Student: How does a binder hold on to a site where a hydrophobic patch lies beside a cluster of aspartates, with arginines around it? The target is a putative nucleotidyltransferase from Sphingomonadaceae.

Its sequence is: MADADGIMLSERDRAIVRSVLSPFADRIDRVGVFGSRALGSARPASDIDLVIWGDLDARTLARLGTLFGESSLAVSVDVILYGPELAAALRRHIDRAAKTLFTRDDLRADVVRTGMTG

The starting design, a 70-residue minibinder, is: PERLVERVLRILRPHIAGMPPAAQEEIREVIREALETGEADDLAAGRINDPGLLMYEVEKLLRRRRARRQ

Folding the sequences together gives this model.
């Protein structure tokens, strides 16, 4: 069942996604979900399709893929960066249909609690 | 028997029509394989009508097929 944001993702899986992304909060403006979990048609085994608005490079995207693969998520996570490199048709879909999962502030709040500054 | 495969290809035609016939056939094959194995649940349900999302899902299937064939 989708929460108030319309995203079919359990609170447990949301927490895992947040914890993987929170170390990168300063480089992320927004995290969105697209695909079946945003459309309301996801099944338990469906991928999690994430789109990130931010200042990330290819090395960081590859590292995120590894970190998601090492996480306790039971399904695959695909992460893409929003930008001019996206196929125009996909970018239009994202503009129409993607739903915000986390803002930068959401990710920074987790870092403060998790990392404890001196 | 191939109704869903042909439906997907019809939606994708503007995006793939300029490709070589062999590349279009590879796309047909990967869609058929995914439907037979259950890998593409959203495709099997006929729920994807957006060409951009549909092409994205097909590209994921192609990448996965390449990874298995290494």
């Amino acid at each position: 069942m989708a929460d108030a944001d319309g995203i079919m993702l359990s609170e447990r899986d949301r927490a895992i996604v947040r914890s993987v992304l929170s170390p990168f909060a300063d480089r992320i403006d927004r995290v969105g979900v697209f695909g079946s979990r945003a459309l309301g048609s996801a099944r338990p085994a469906s991928d999690i399709d994430l789109v990130i608005w931010g200042d990330l490079d290819a090395r960081t995207l590859a590292r995120l893929g590894t970190l998601f693969g090492e996480s306790s998520l039971a399904v695959s996570v695909d992460v893409i960066l929003y930008g001019p490199e996206l196929a125009a048709a996909l970018r239009r879909h994202i503009d129409r249909a993607a739903k915000t999962l986390f803002t930068r502030d959401d990710l920074r709040a987790d870092v403060v609690r998790t990392g404890m500054t001196g | 028997p191939e109704r869903l495969v042909e439906r997907v290809l019809r939606i994708l035609r503007p995006h793939i029509a300029g490709m070589p016939p062999a590349a279009q056939e590879e796309i047909r094959e990967v869609i058929r394989e995914a439907l037979e194995t259950g890998e593409a649940d959203d495709l099997a349900a006929g729920r994807i009508n957006d060409p951009g999302l549909l092409m994205y899902e097909v590209e994921k299937l192609l990448r996965r097929r390449r990874a298995r064939r290494q």

Tutor: It has to cover nonpolar surface while answering both kinds of charge. In the binder's fourth helix, L53 rests against target F34, G35 and H93, and Y56 against F34, I80 and L90. Further along, K60 and R64 form salt bridges within the target's acidic cluster of D47, D49 and D78. Binder D50 pairs with target R96, and binder D42 hydrogen-bonds to target S36. None of these binders has been made or assayed, so all structures and outcomes are predictions.

Student: Call the best design so far the baseline. What does the first trial, L53F with E57Q, do?

Tutor: Predicted affinity decreases. The phenylalanine keeps target G35 and H93 but loses leucine's contact with F34. Glutamine removes a negative charge near target D49, and binder Y56 gains a hydrogen bond to that aspartate. A poorer fit at position 53 may outweigh those gains, though the mutations aren't separated.

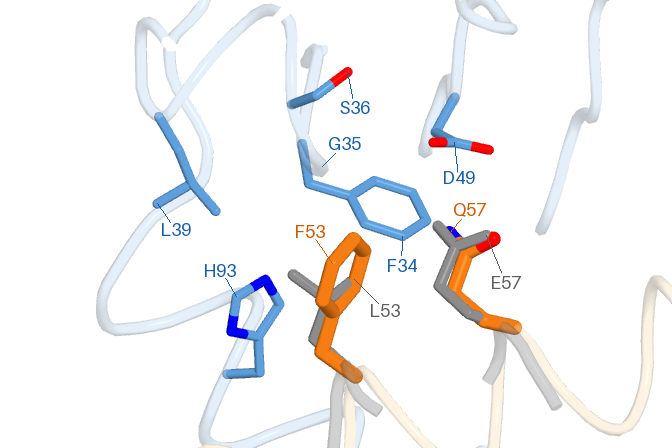
L53F and E57Q, with old side chains in gray, new ones in orange, and target residues including F34, D49 and H93 in blue. Dashes in these pictures mark polar contacts in a single prediction; some don't hold up in repeat predictions, and the text doesn't count them.

Student: What about E39D and R47E, both in binder loops?

Tutor: Predicted affinity is essentially unchanged, so the baseline stays. Position 39 has no lasting target contact either way. Binder R47 lies against target S41, close to the like-charged R43; glutamate removes that repulsion but only grazes L39 and S41. Better charge and poorer packing may cancel.

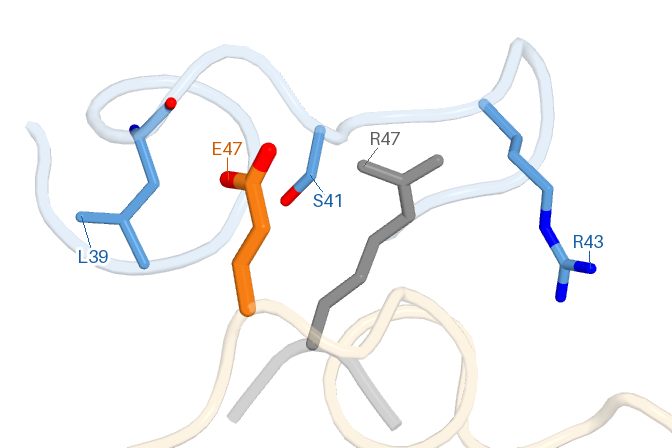
R47E beside target L39, S41 and R43.

Student: And H15L with R47Y?

Tutor: Predicted affinity increases, and both mutations enter the baseline. In the first helix, leucine settles against target A89, which histidine only brushes. Tyrosine keeps the contact with target S41 without putting a positive charge near R43. Either change could be responsible.

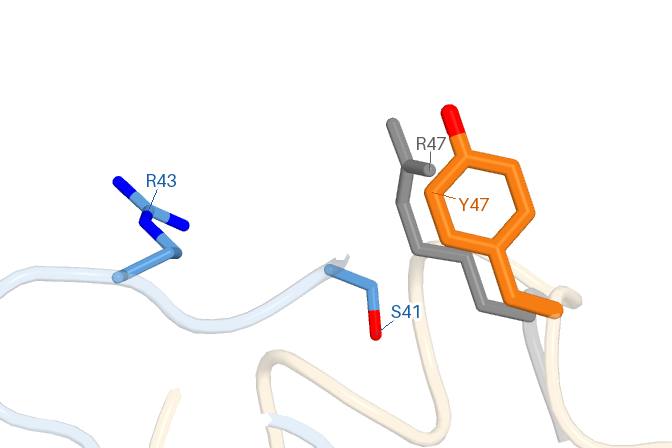
R47Y with target S41 and R43.

Student: How do L53V and K60R fare on that baseline?

Tutor: There is a large decrease in predicted affinity. No reliable bound arrangement emerges, so there are no new contacts to read. Valine may be too short to reach target F34, G35 and H93, and arginine's broad tip may fit the aspartates less well than lysine's.

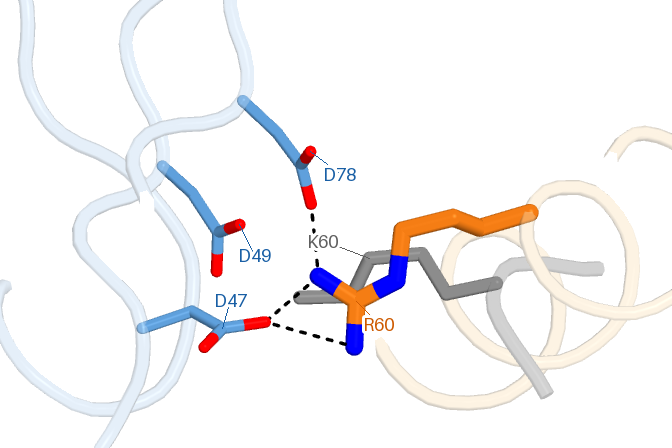
K60R among target D47, D49 and D78.

Student: Suppose the mutations are L15I and K60H.

Tutor: Predicted affinity decreases sharply. Isoleucine still touches target A89, but histidine trades lysine's salt bridges with target D47, D49 and D78 for a hydrogen bond to D78. Being shorter and mostly uncharged, it is the likelier cause.

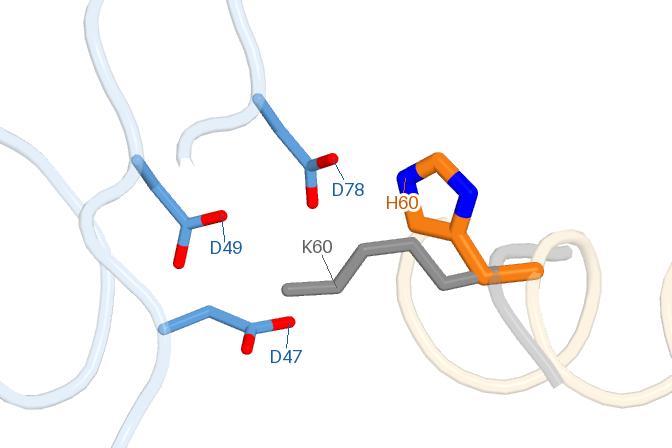
K60H facing target D47, D49 and D78.

Student: What happens with D42Q and D50E?

Tutor: This pair decreases predicted affinity. In the third helix, Q42 loses aspartate's hydrogen bond to target S36 and merely skims R43 and S46. In the loop, E50 keeps the salt bridge to target R96 and hydrogen-bonds to H93, while binder Y47 shifts from target S41 to S36. The loss at position 42 seems the more plausible cost.

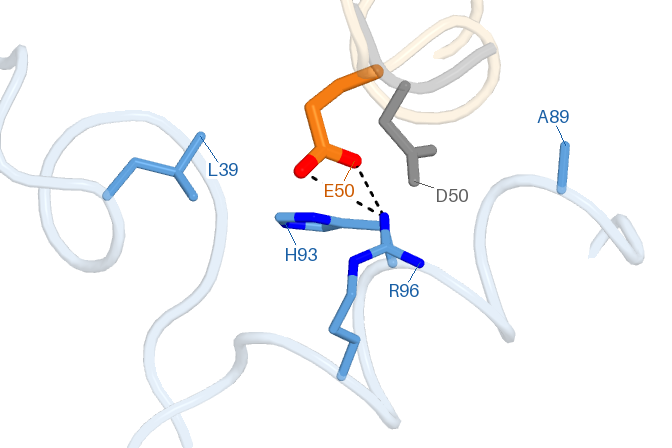
D50E near target L39, A89, H93 and R96.

Student: What comes of M19L with E57Q?

Tutor: Predicted affinity holds about level, and neither is kept. Loop position 19 makes no persistent contact before or after. Q57 replaces a like-charge encounter with target D49 by a hydrogen bond, which sounds favorable but brings no evident gain. That also hints that phenylalanine is the trouble in the first trial.

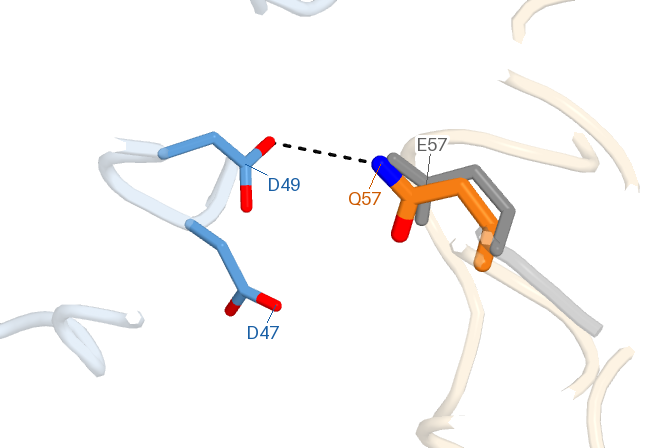
E57Q next to target D47 and D49.

Student: And L53Q together with R64G?

Tutor: Predicted affinity decreases steeply, and the binder has no dependable placement. Glutamine puts a polar amide where leucine meets target F34. Glycine removes the side chain that pairs with target D47 and can also loosen a helix, so both may contribute.

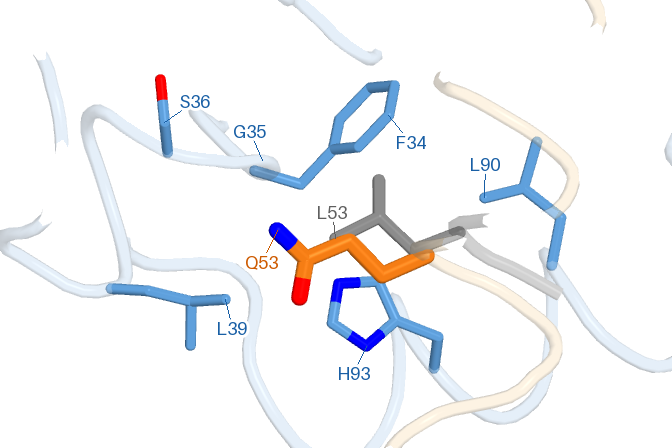
L53Q amid target residues including F34, G35 and H93.

Student: What if both positions become lysine, L53K and R64K?

Tutor: Again the decrease in predicted affinity is large, with no trustworthy complex to inspect. Position 64 stays positive and could in principle still pair with target D47. Placing a charge against target F34 from position 53 is probably the harder change to tolerate.

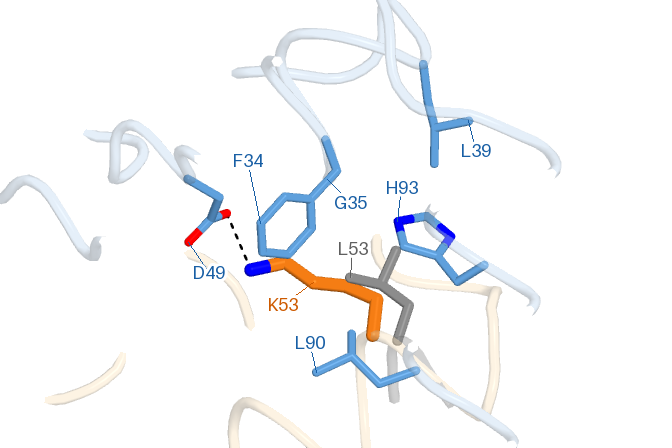
L53K with target residues including F34, D49 and H93.

Student: How about tyrosines, D50Y and R64Y?

Tutor: Predicted affinity decreases. Y50 lies against target L39 and H93 but gives up the salt bridge to R96. Y64 loses the bridge to target D47 and finds no stable partner. Binder Y47 moves from target S41 to G35 and S36, hydrogen-bonding to the latter's backbone. The new contacts apparently don't repay the lost charge pairs.

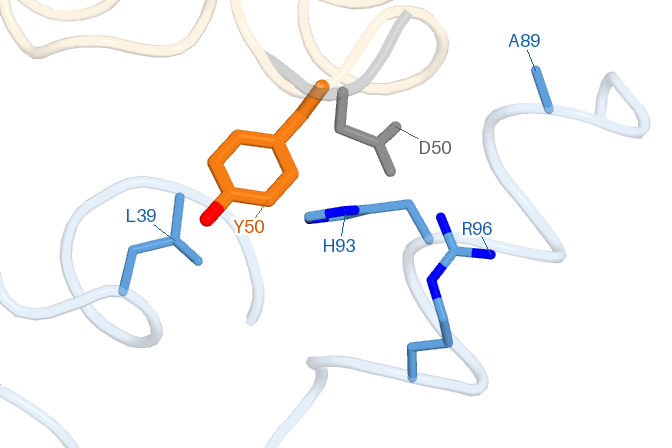
D50Y alongside target L39, A89, H93 and R96.

Student: What does the trial with D42Y and L53R give?

Tutor: It greatly decreases predicted affinity, leaving the binding geometry uncertain. Tyrosine puts a bulky ring in place of the small hydrogen-bond partner of target S36, and arginine brings length and charge to leucine's seat by target F34. Either could disrupt the interface.

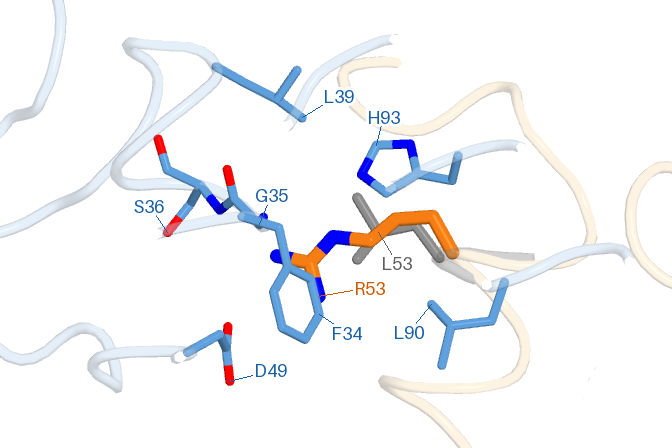
L53R, with the variant laid onto the earlier design's pose, near target F34, G35, D49 and H93.

Student: And K60Y with R64N?

Tutor: Predicted affinity decreases drastically, and no convincing bound structure results. Both mutations remove positive charges that face the target's aspartates in the baseline, presumably leaving that cluster poorly compensated.

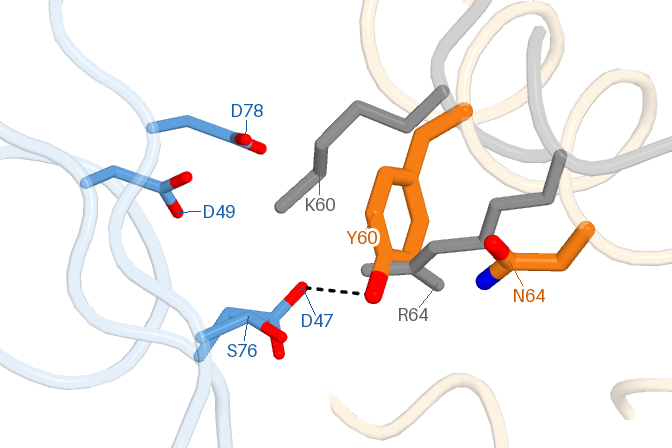
K60Y and R64N opposite target D47, D49, S76 and D78.

Student: What is the effect of D50V and Y56F?

Tutor: It is a decrease in predicted affinity. F56 keeps target F34 and L90 and adds D78 and I80. Valine still touches target H93 but cannot pair with R96. Elsewhere, binder D42 loses its hydrogen bond to target S36, and binder Y47 leaves S41. Those losses may outweigh the added packing.

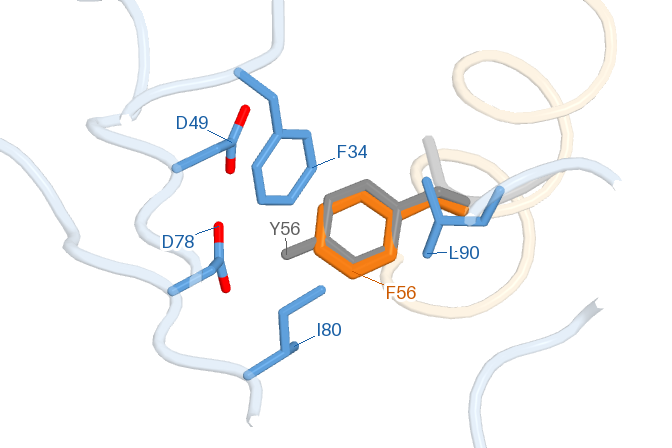
Y56F surrounded by target F34, D49, D78, I80 and L90.

Student: What about L53F, this time with E57N?

Tutor: Predicted affinity decreases here too. Phenylalanine reaches target L39 as well as G35 and H93, but again loses F34. Asparagine ends the repulsion with target D49 without making a lasting contact, and binder Y56 hydrogen-bonds to D49. Both phenylalanine trials suggest that leucine's shape suits this spot better.

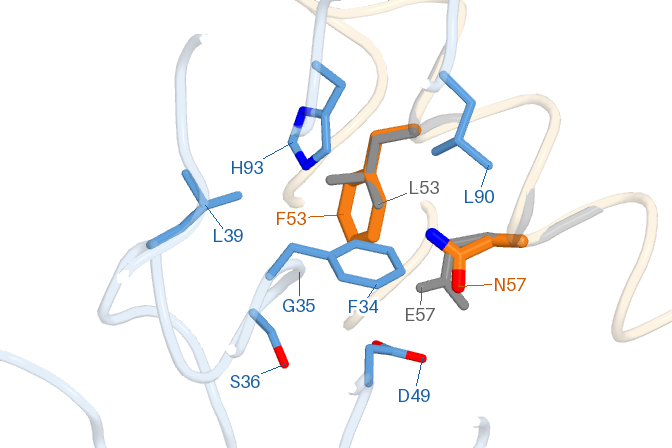
L53F and E57N by target residues including F34, L39, D49 and H93.

Student: How does the design respond to A40S and D41P?

Tutor: Its predicted affinity increases, making this the new baseline. Loop position 40 has no steady partner either way. Proline gives up aspartate's salt bridge to target R43, but stays against that residue and adds target A45. Binder R64 gains a bridge to target D78, while binder Y47 loses S41. Proline often suits the start of a helix and may steady the third one here, though serine could help too.

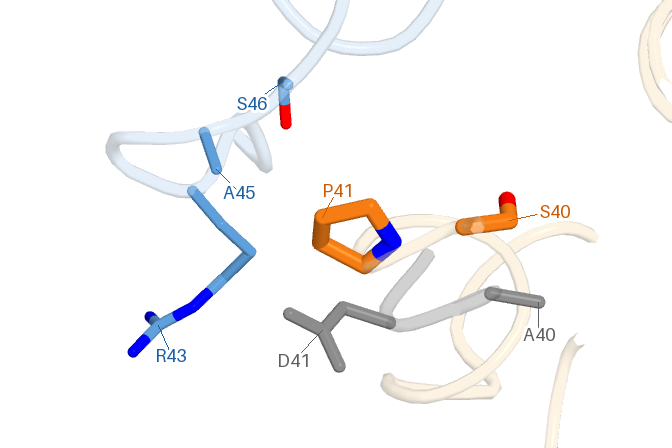
D41P and A40S near target R43, A45 and S46.

Student: And V8Y with Y56H?

Tutor: Predicted affinity increases, and both are carried forward. Position 8, in the first helix, makes no sustained target contact. H56 keeps target F34 and L90, loses I80 and hydrogen-bonds to D78. Binder K60 and R64 lose their salt bridges to D78, while binder A45 meets target R43 and Y47 regains S41. A small polar ring may suit this border between nonpolar and acidic surface, but an indirect effect of Y8 remains possible.

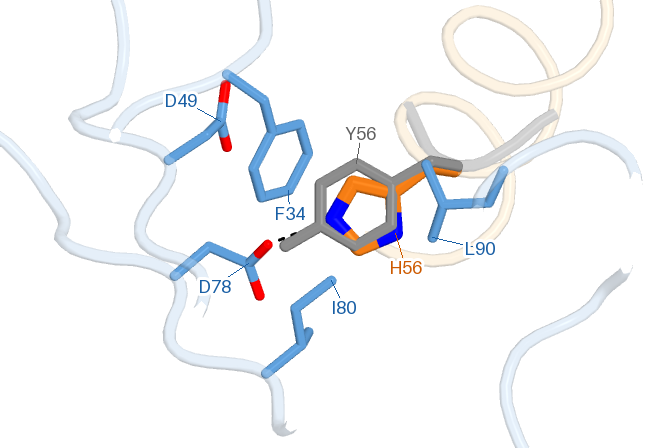
Y56H among target F34, D49, D78, I80 and L90.

Student: What do G52F and K60N do?

Tutor: They decrease predicted affinity by a wide margin, with no credible placement of the binder. G52, in the fourth helix, lightly touches target A89 and L90, so a phenyl ring might crowd them. Asparagine lacks the charge and reach behind lysine's salt bridges to target D47 and D49.

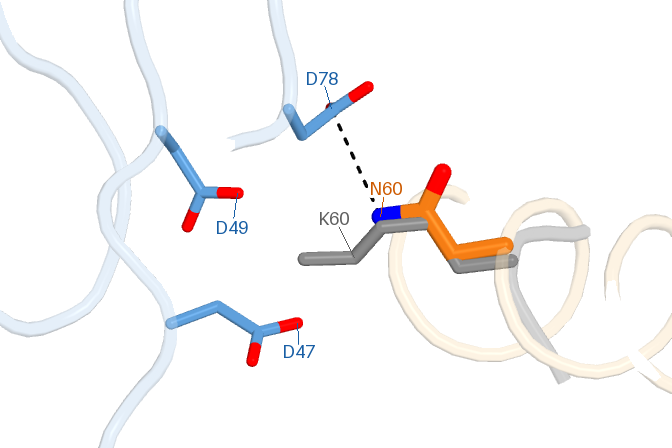
K60N beside target D47, D49 and D78.

Student: Which design is best overall?

Tutor: The one carrying V8Y, H15L, A40S, D41P, R47Y and Y56H. Its predicted affinity increases greatly over the start, and its interface is modelled with confidence.

Its sequence is: PERLVERYLRILRPLIAGMPPAAQEEIREVIREALETGESPDLAAGYINDPGLLMHEVEKLLRRRRARRQ

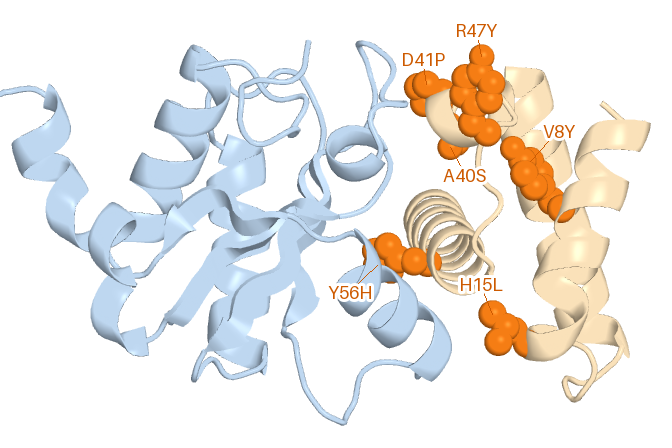
The whole final complex, with the target in pale blue, the binder in pale orange and side chains that differ from the start as orange spheres.

Student: So what does this target want from a binder?

Tutor: The predictions favor leucine at binder position 53, against target F34, G35 and H93, and lysine at 60, paired with target D47 and D49. Binder R63 and R64 add bridges to target D78 and D47, respectively. Position 56 suits a ring that covers target F34 and L90, with histidine also bonding to D78. Aspartates are favored at 42, for target S36 and S46, and at 50, for target R96. Around these, the best design uses uncharged packing: L15 on target A89, P41 on target R43 and A45, and Y47 on target S41.

Because the mutations come in pairs, these individual preferences are inferences. Still, the predictions argue against smaller, aromatic, polar or charged replacements for L53, against replacing K60 even with arginine, and against trading the salt bridges at 50 and 64 for bulk. Neutralizing binder E57 shows no clear predicted benefit.